# Designing an antibody Fv against antitoxin HicB

The target was antitoxin HicB from Micrococcaceae.

Target sequence: MTKKITVTANRWAHGWELIIDEDKATQVRSLAKAQQQVRDYFDTLEPELDHSDLVVHLVYADVEEELRQAREAQAAARKAEEEAAQKVRAVVAQLRSEGVSLADTAALLEVSKSRIQQLQAA

Starting Fv, numbered sequentially along each chain: VH: QVQLQESGPGLVKPSETLSLTCTVSGGSSSGLSGRSGWIRQPPGKGLEWIGSIFHNGITDYNPSLKSRVTISVDTSKNQFSLKMNSMTAADTAVYYCARTNLALLRGLPRGGGSLFAYWGQGTLVTVSS VL: QSALTQPPSVSGAPGQRVAISCTGSSANIGAGSSVHWYQQLPRTAPKLLIYGNNKRPSGVPDRFSGSQSGTSASLVITGLQPEDEADYFCQSDDYSIPTLVFGTGTKVTVL

All structures and binding effects described here were computed, not measured.

## Around target R11, W12 and H14

Predicted affinity for the light-chain Y95R variant stayed about the same. Y95 had rested against target A13, whereas the arginine lay against target R11, bringing like charges together. Heavy-chain backbone hydrogen bonds to target N10 and R11 were lost while packing on I19 grew, so gains and losses may have cancelled. The starting design was kept.

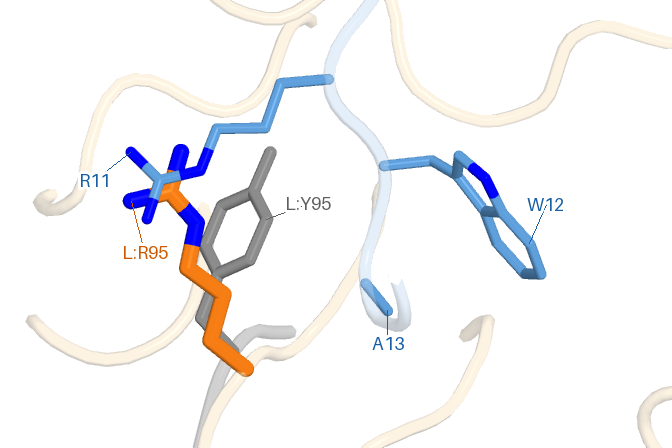
Light-chain Y95R near target R11, W12 and A13, with the old side chain gray, the new one orange and target residues blue. In every panel, a dashed line is a polar contact in that particular model; the discussion ignores those that don't recur across predictions.

Given heavy-chain R35V/D60N, the model expected essentially unaltered binding. V35 gave up the arginine's contact with target W12, and N60 still touched target W12 and H14 but no longer hydrogen-bonded to H14. New packing by heavy-chain W49 and F54 may have compensated. Neither substitution was retained.

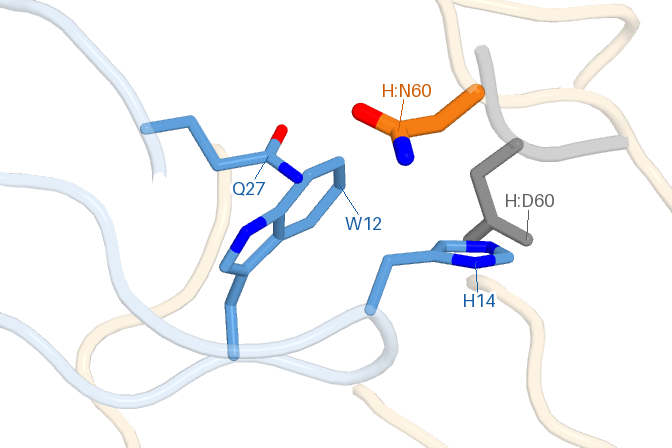
Heavy-chain D60N with target W12, H14 and Q27.

Carrying heavy-chain G107L/S114P, the binder was predicted to attach more firmly, and this became the best design so far. L107 made no lasting contact, but P114 settled against target W12, which the serine had only grazed. Heavy-chain R35 also gained a salt bridge to target E17. Proline offers a nonpolar ring to tryptophan and stiffens a loop, making it the likelier contributor, although neither substitution was tested alone.

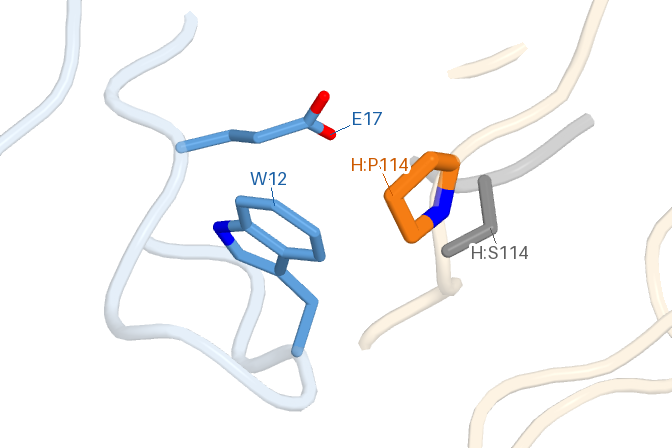
Heavy-chain S114P with target W12 and E17.

Predicted affinity for heavy-chain P114G with light-chain D93R fell sharply, and the model could not place the Fv reliably. Both original residues had packed against target W12, and D93 had also hydrogen-bonded to the backbone of target A13. Losing the proline ring or adding a long cation near target R11 could each have been responsible.

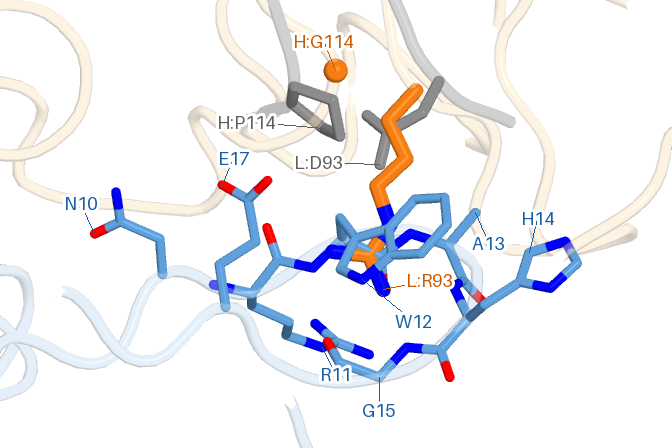
Light-chain D93R and heavy-chain P114G, overlaid on the earlier pose, with target R11, W12, A13 and H14.

## The target's T26 and I19 surfaces

With heavy-chain N56L and light-chain T99I, the model expected little change in binding. Position 56 went from marginal contact to packing on target Y41 and T44, with backbone hydrogen bonds to T26 and Q37. However, heavy-chain H55 lost its own hydrogen bond to T26 and its packing on Y41, suggesting an even trade. I99 remained peripheral, and the pair was not kept.

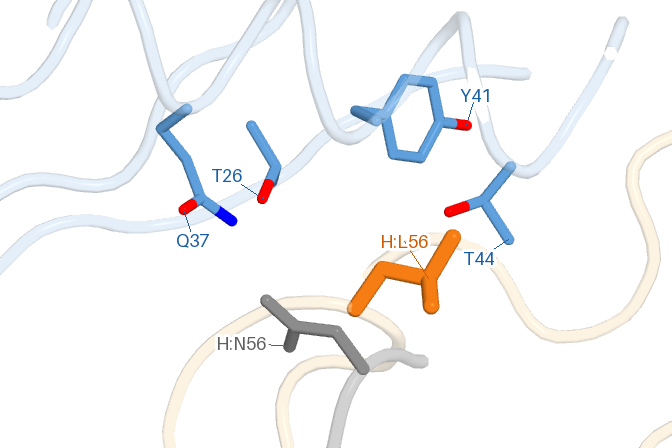
Heavy-chain N56L with target T26, Q37, Y41 and T44.

Carrying heavy-chain N56D/L102N/R106L and light-chain Y95R, the binder was predicted to hold more tightly, making this the best design so far. D56 gained a hydrogen bond to target Q37. N102 touched only target E22, where leucine had spanned E22 to A25. L106 packed on target T8 and I19, a plausible home for a nonpolar side chain, where arginine had lain along I19, D21 and E22. Light-chain R95 touched target R11 and W12, and heavy-chain L105 and G113 gained backbone hydrogen bonds to target N10 and R11. Y95R had been neutral alone in the starting design, but credit here could not be divided.

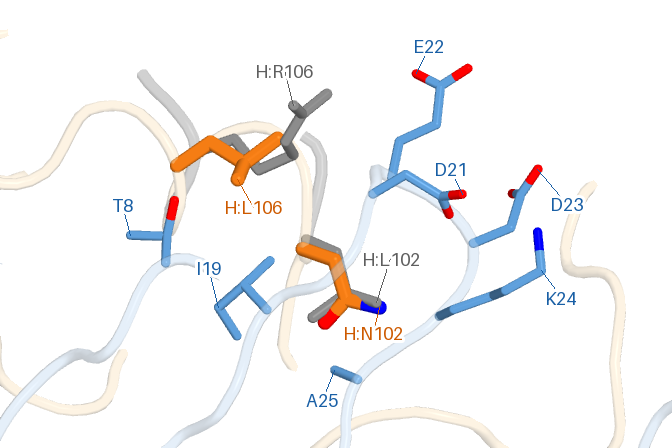
Heavy-chain L102N/R106L with target T8, I19 and D21 through A25.

Predicted affinity for the heavy-chain G113K variant went down. The glycine had paired backbone to backbone with target R11. Lysine still hydrogen-bonded to that residue's backbone, but heavy-chain L105 lost its hold on target N10 and I19. Adding a side chain probably disturbed the loop's close approach, so glycine stayed.

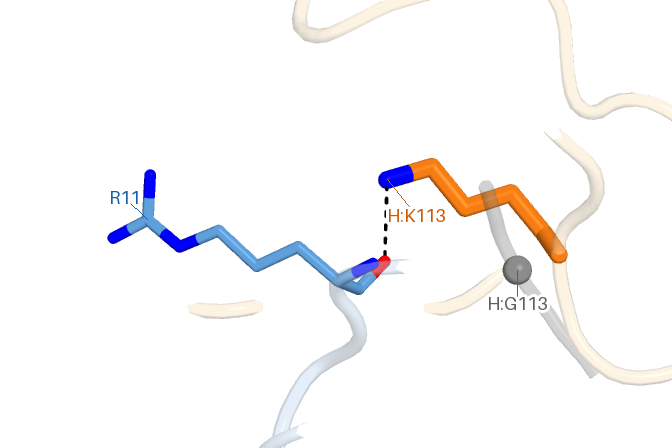
Heavy-chain G113K with target R11.

Given heavy-chain H55N and light-chain L100D, the model expected greatly diminished binding and found no dependable pose. H55 had hydrogen-bonded to target T26 and packed on T26 and Y41, while L100 had touched target W12. Asparagine offers less packing surface, and aspartate is costly to bury beside an aromatic ring, so either could have hurt.

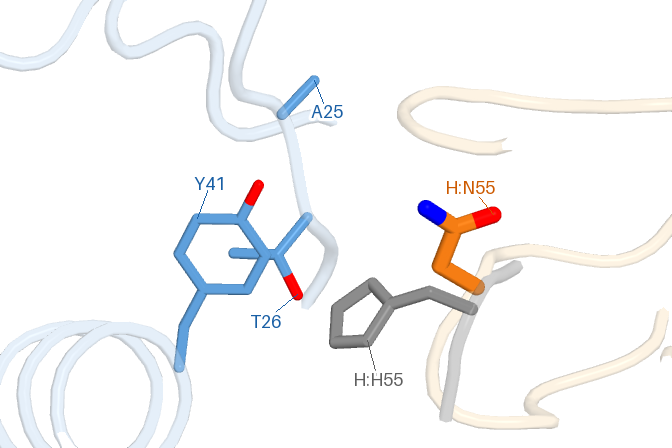
Heavy-chain H55N, overlaid on the earlier pose, with target A25, T26 and Y41.

Carrying heavy-chain S29L/G34V/L106H/R110Q, the binder was predicted to attach far less firmly. L29 stayed out of contact, and V34 reached target D23. H106 traded packing on target T8 and I19 for a hydrogen bond to T8, while Q110 traded packing on target Y60 and A61 for a backbone hydrogen bond to D62. The pose shifted, and heavy-chain S33 lost its bonds to target A25 and Y41. The new contacts apparently could not repay that disruption.

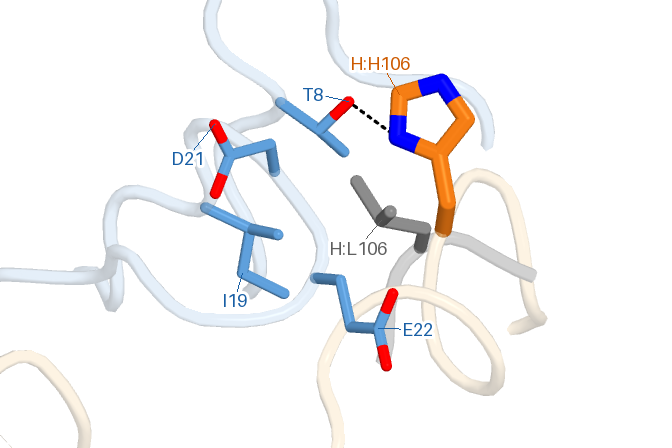
Heavy-chain L106H with target T8, I19, D21 and E22.

## The rim near target A13 and R29

Predicted affinity for the light-chain D94G variant dropped steeply, with no reliable pose. D94 had only brushed target A13, so its contacts did not explain the loss. Glycine may have loosened the loop that presents light-chain D93 and R95.

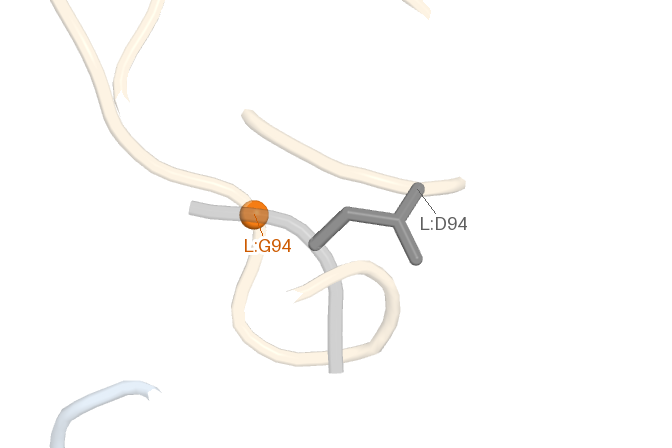
Light-chain D94G, with no target residue near enough to draw.

Given heavy-chain T59A, the model expected improved binding, and this became the best design so far. Position 59 lost its backbone hydrogen bond to target R29, while neighbouring heavy-chain I58 exchanged packing on target Q27 for a backbone hydrogen bond to it. Removing the branched threonine may have let this stretch sit better, though the contacts alone did not clearly explain the gain.

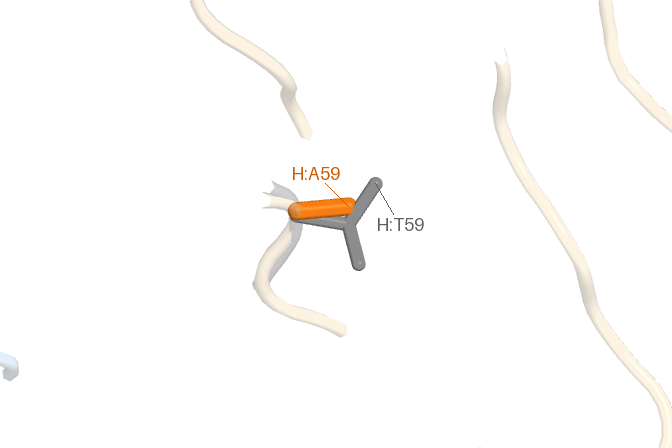
Heavy-chain T59A, with no target residue near enough to draw.

Carrying heavy-chain R35K/D56P/L108Y and light-chain D94N, the binder was predicted to hold much more weakly. K35 kept the salt bridge to target E17 but left W12. P56 packed on target T26 and Y41 in place of the aspartate's hydrogen bonds to Q27 and Q37, and heavy-chain H55 lost its contacts with T26. Y108 and N94 made no persistent contact. No cause was isolated, although light-chain D94 had again been replaced in a design that fared badly.

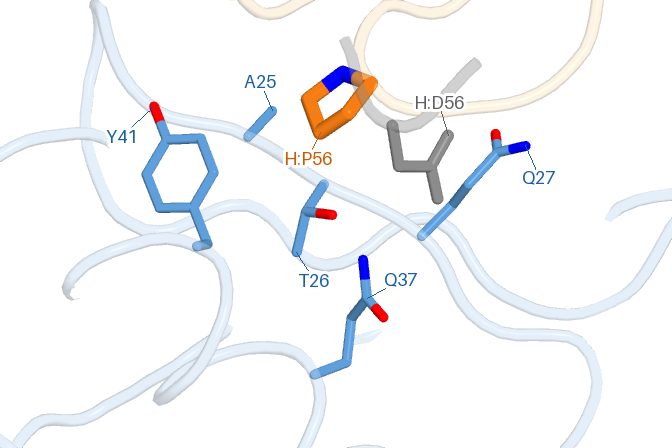
Heavy-chain D56P with target A25, T26, Q27, Q37 and Y41.

## Along target E22 to Q27

Predicted affinity for the heavy-chain F54M variant declined. Methionine kept the packing on target T26 and Q27 and added A25, but heavy-chain G113 lost its backbone pairing with target R11, and light-chain R95 left target W12. The rigid phenyl ring may have seated the Fv better than a flexible side chain did.

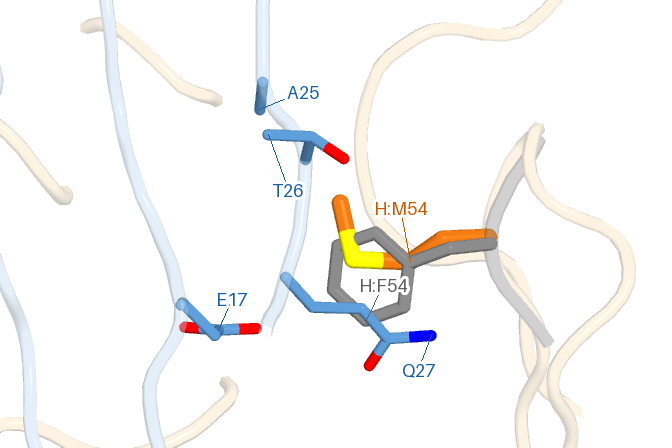
Heavy-chain F54M with target E17, A25, T26 and Q27.

With heavy-chain S33A, the model expected binding much as before. Alanine still touched target K24 but lost the serine's hydrogen bonds to target Y41 and the backbone of D23 and A25. Those bonds apparently added little, perhaps because water serves equally well there. Serine was retained.

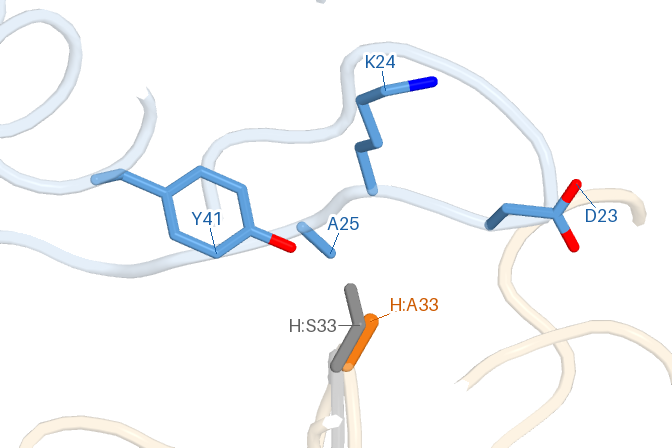
Heavy-chain S33A with target D23, K24, A25 and Y41.

Carrying heavy-chain N102D, the binder was predicted to attach far less firmly and had no trustworthy pose. N102 had packed on target E22 and hydrogen-bonded to its backbone. Aspartate has nearly the same shape but lacks the amide donor and puts negative charge beside target D21, E22 and D23. Since leucine had also been accommodated, repulsion was the likelier explanation.

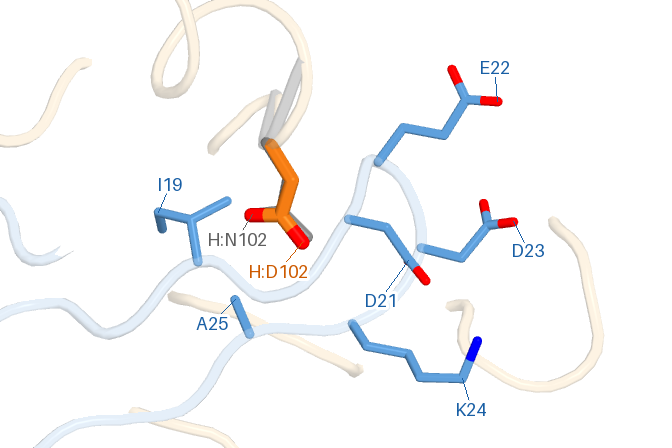
Heavy-chain N102D, overlaid on the earlier pose, with target I19 and D21 through A25.

Predicted affinity for the heavy-chain D56N/P114G variant fell a long way. N56 only skimmed target Q27 and Q37, to which aspartate had hydrogen-bonded. G114 lost contact with target W12, and the heavy-chain backbone bonds to target N10 and R11 disappeared. Both designs containing P114G fared very poorly, which cast suspicion on the glycine without isolating it.

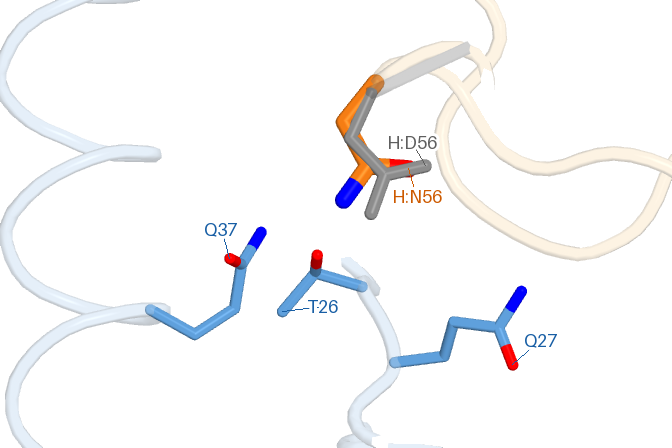
Heavy-chain D56N with target T26, Q27 and Q37.

Given heavy-chain F54Y, the model expected severely diminished binding and could not settle on a pose. F54 had packed against target T26 and Q27, and tyrosine added only a hydroxyl. Together with the methionine result, this suggested a snug site suited to a nonpolar ring, with no room or partner for a polar tip.

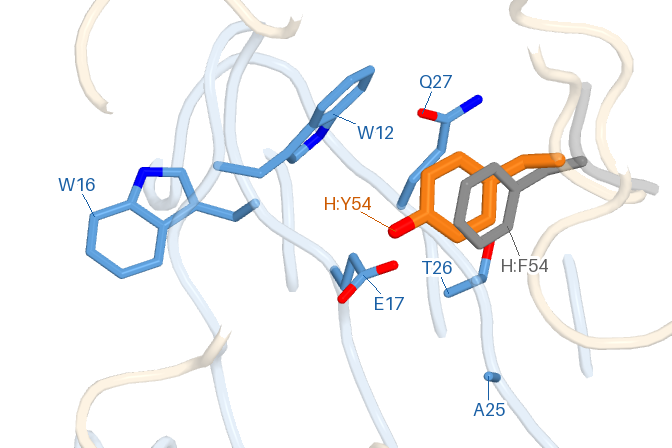
Heavy-chain F54Y, overlaid on the earlier pose, with target W12, E17, A25, T26 and Q27.

## What this target wants

The best design overall carried heavy-chain N56D/T59A/L102N/R106L/G107L/S114P and light-chain Y95R. Its interface was modelled with confidence, and its predicted binding was far better than that of the starting Fv.

Final sequence: VH: QVQLQESGPGLVKPSETLSLTCTVSGGSSSGLSGRSGWIRQPPGKGLEWIGSIFHDGIADYNPSLKSRVTISVDTSKNQFSLKMNSMTAADTAVYYCARTNNALLLLLPRGGGPLFAYWGQGTLVTVSS VL: QSALTQPPSVSGAPGQRVAISCTGSSANIGAGSSVHWYQQLPRTAPKLLIYGNNKRPSGVPDRFSGSQSGTSASLVITGLQPEDEADYFCQSDDRSIPTLVFGTGTKVTVL

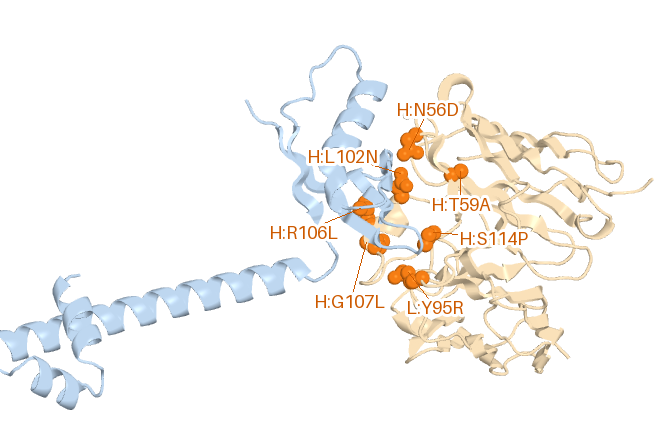
The final complex, with the target pale blue, the binder pale orange and side chains that differ from the start as orange spheres.

The predictions favored surrounding target W12 with heavy-chain P114 and R35 and light-chain D93, R95 and L100. They also favored a close backbone approach to target N10 and R11, with glycine at heavy-chain 113, and leucines at heavy-chain 105 and 106 over target I19. Much of the support for these side chains came from combined substitutions.

Along target T26 and Q27, the favored heavy-chain arrangement was phenylalanine at 54, histidine at 55, a hydrogen-bond acceptor such as aspartate at 56 and alanine at 59. The target's acidic D21 to D23 stretch called for an uncharged residue at heavy-chain 102. Heavy-chain S33 could lose its hydroxyl at little predicted cost.

The clearest substitutions to avoid, each tested alone, were heavy-chain N102D and F54Y and light-chain D94G, followed by heavy-chain F54M and G113K. Glycine at heavy-chain 114 was also suspect. Throughout, the predictions tended to favor preserving loop shape and backbone pairing over simply adding contacts.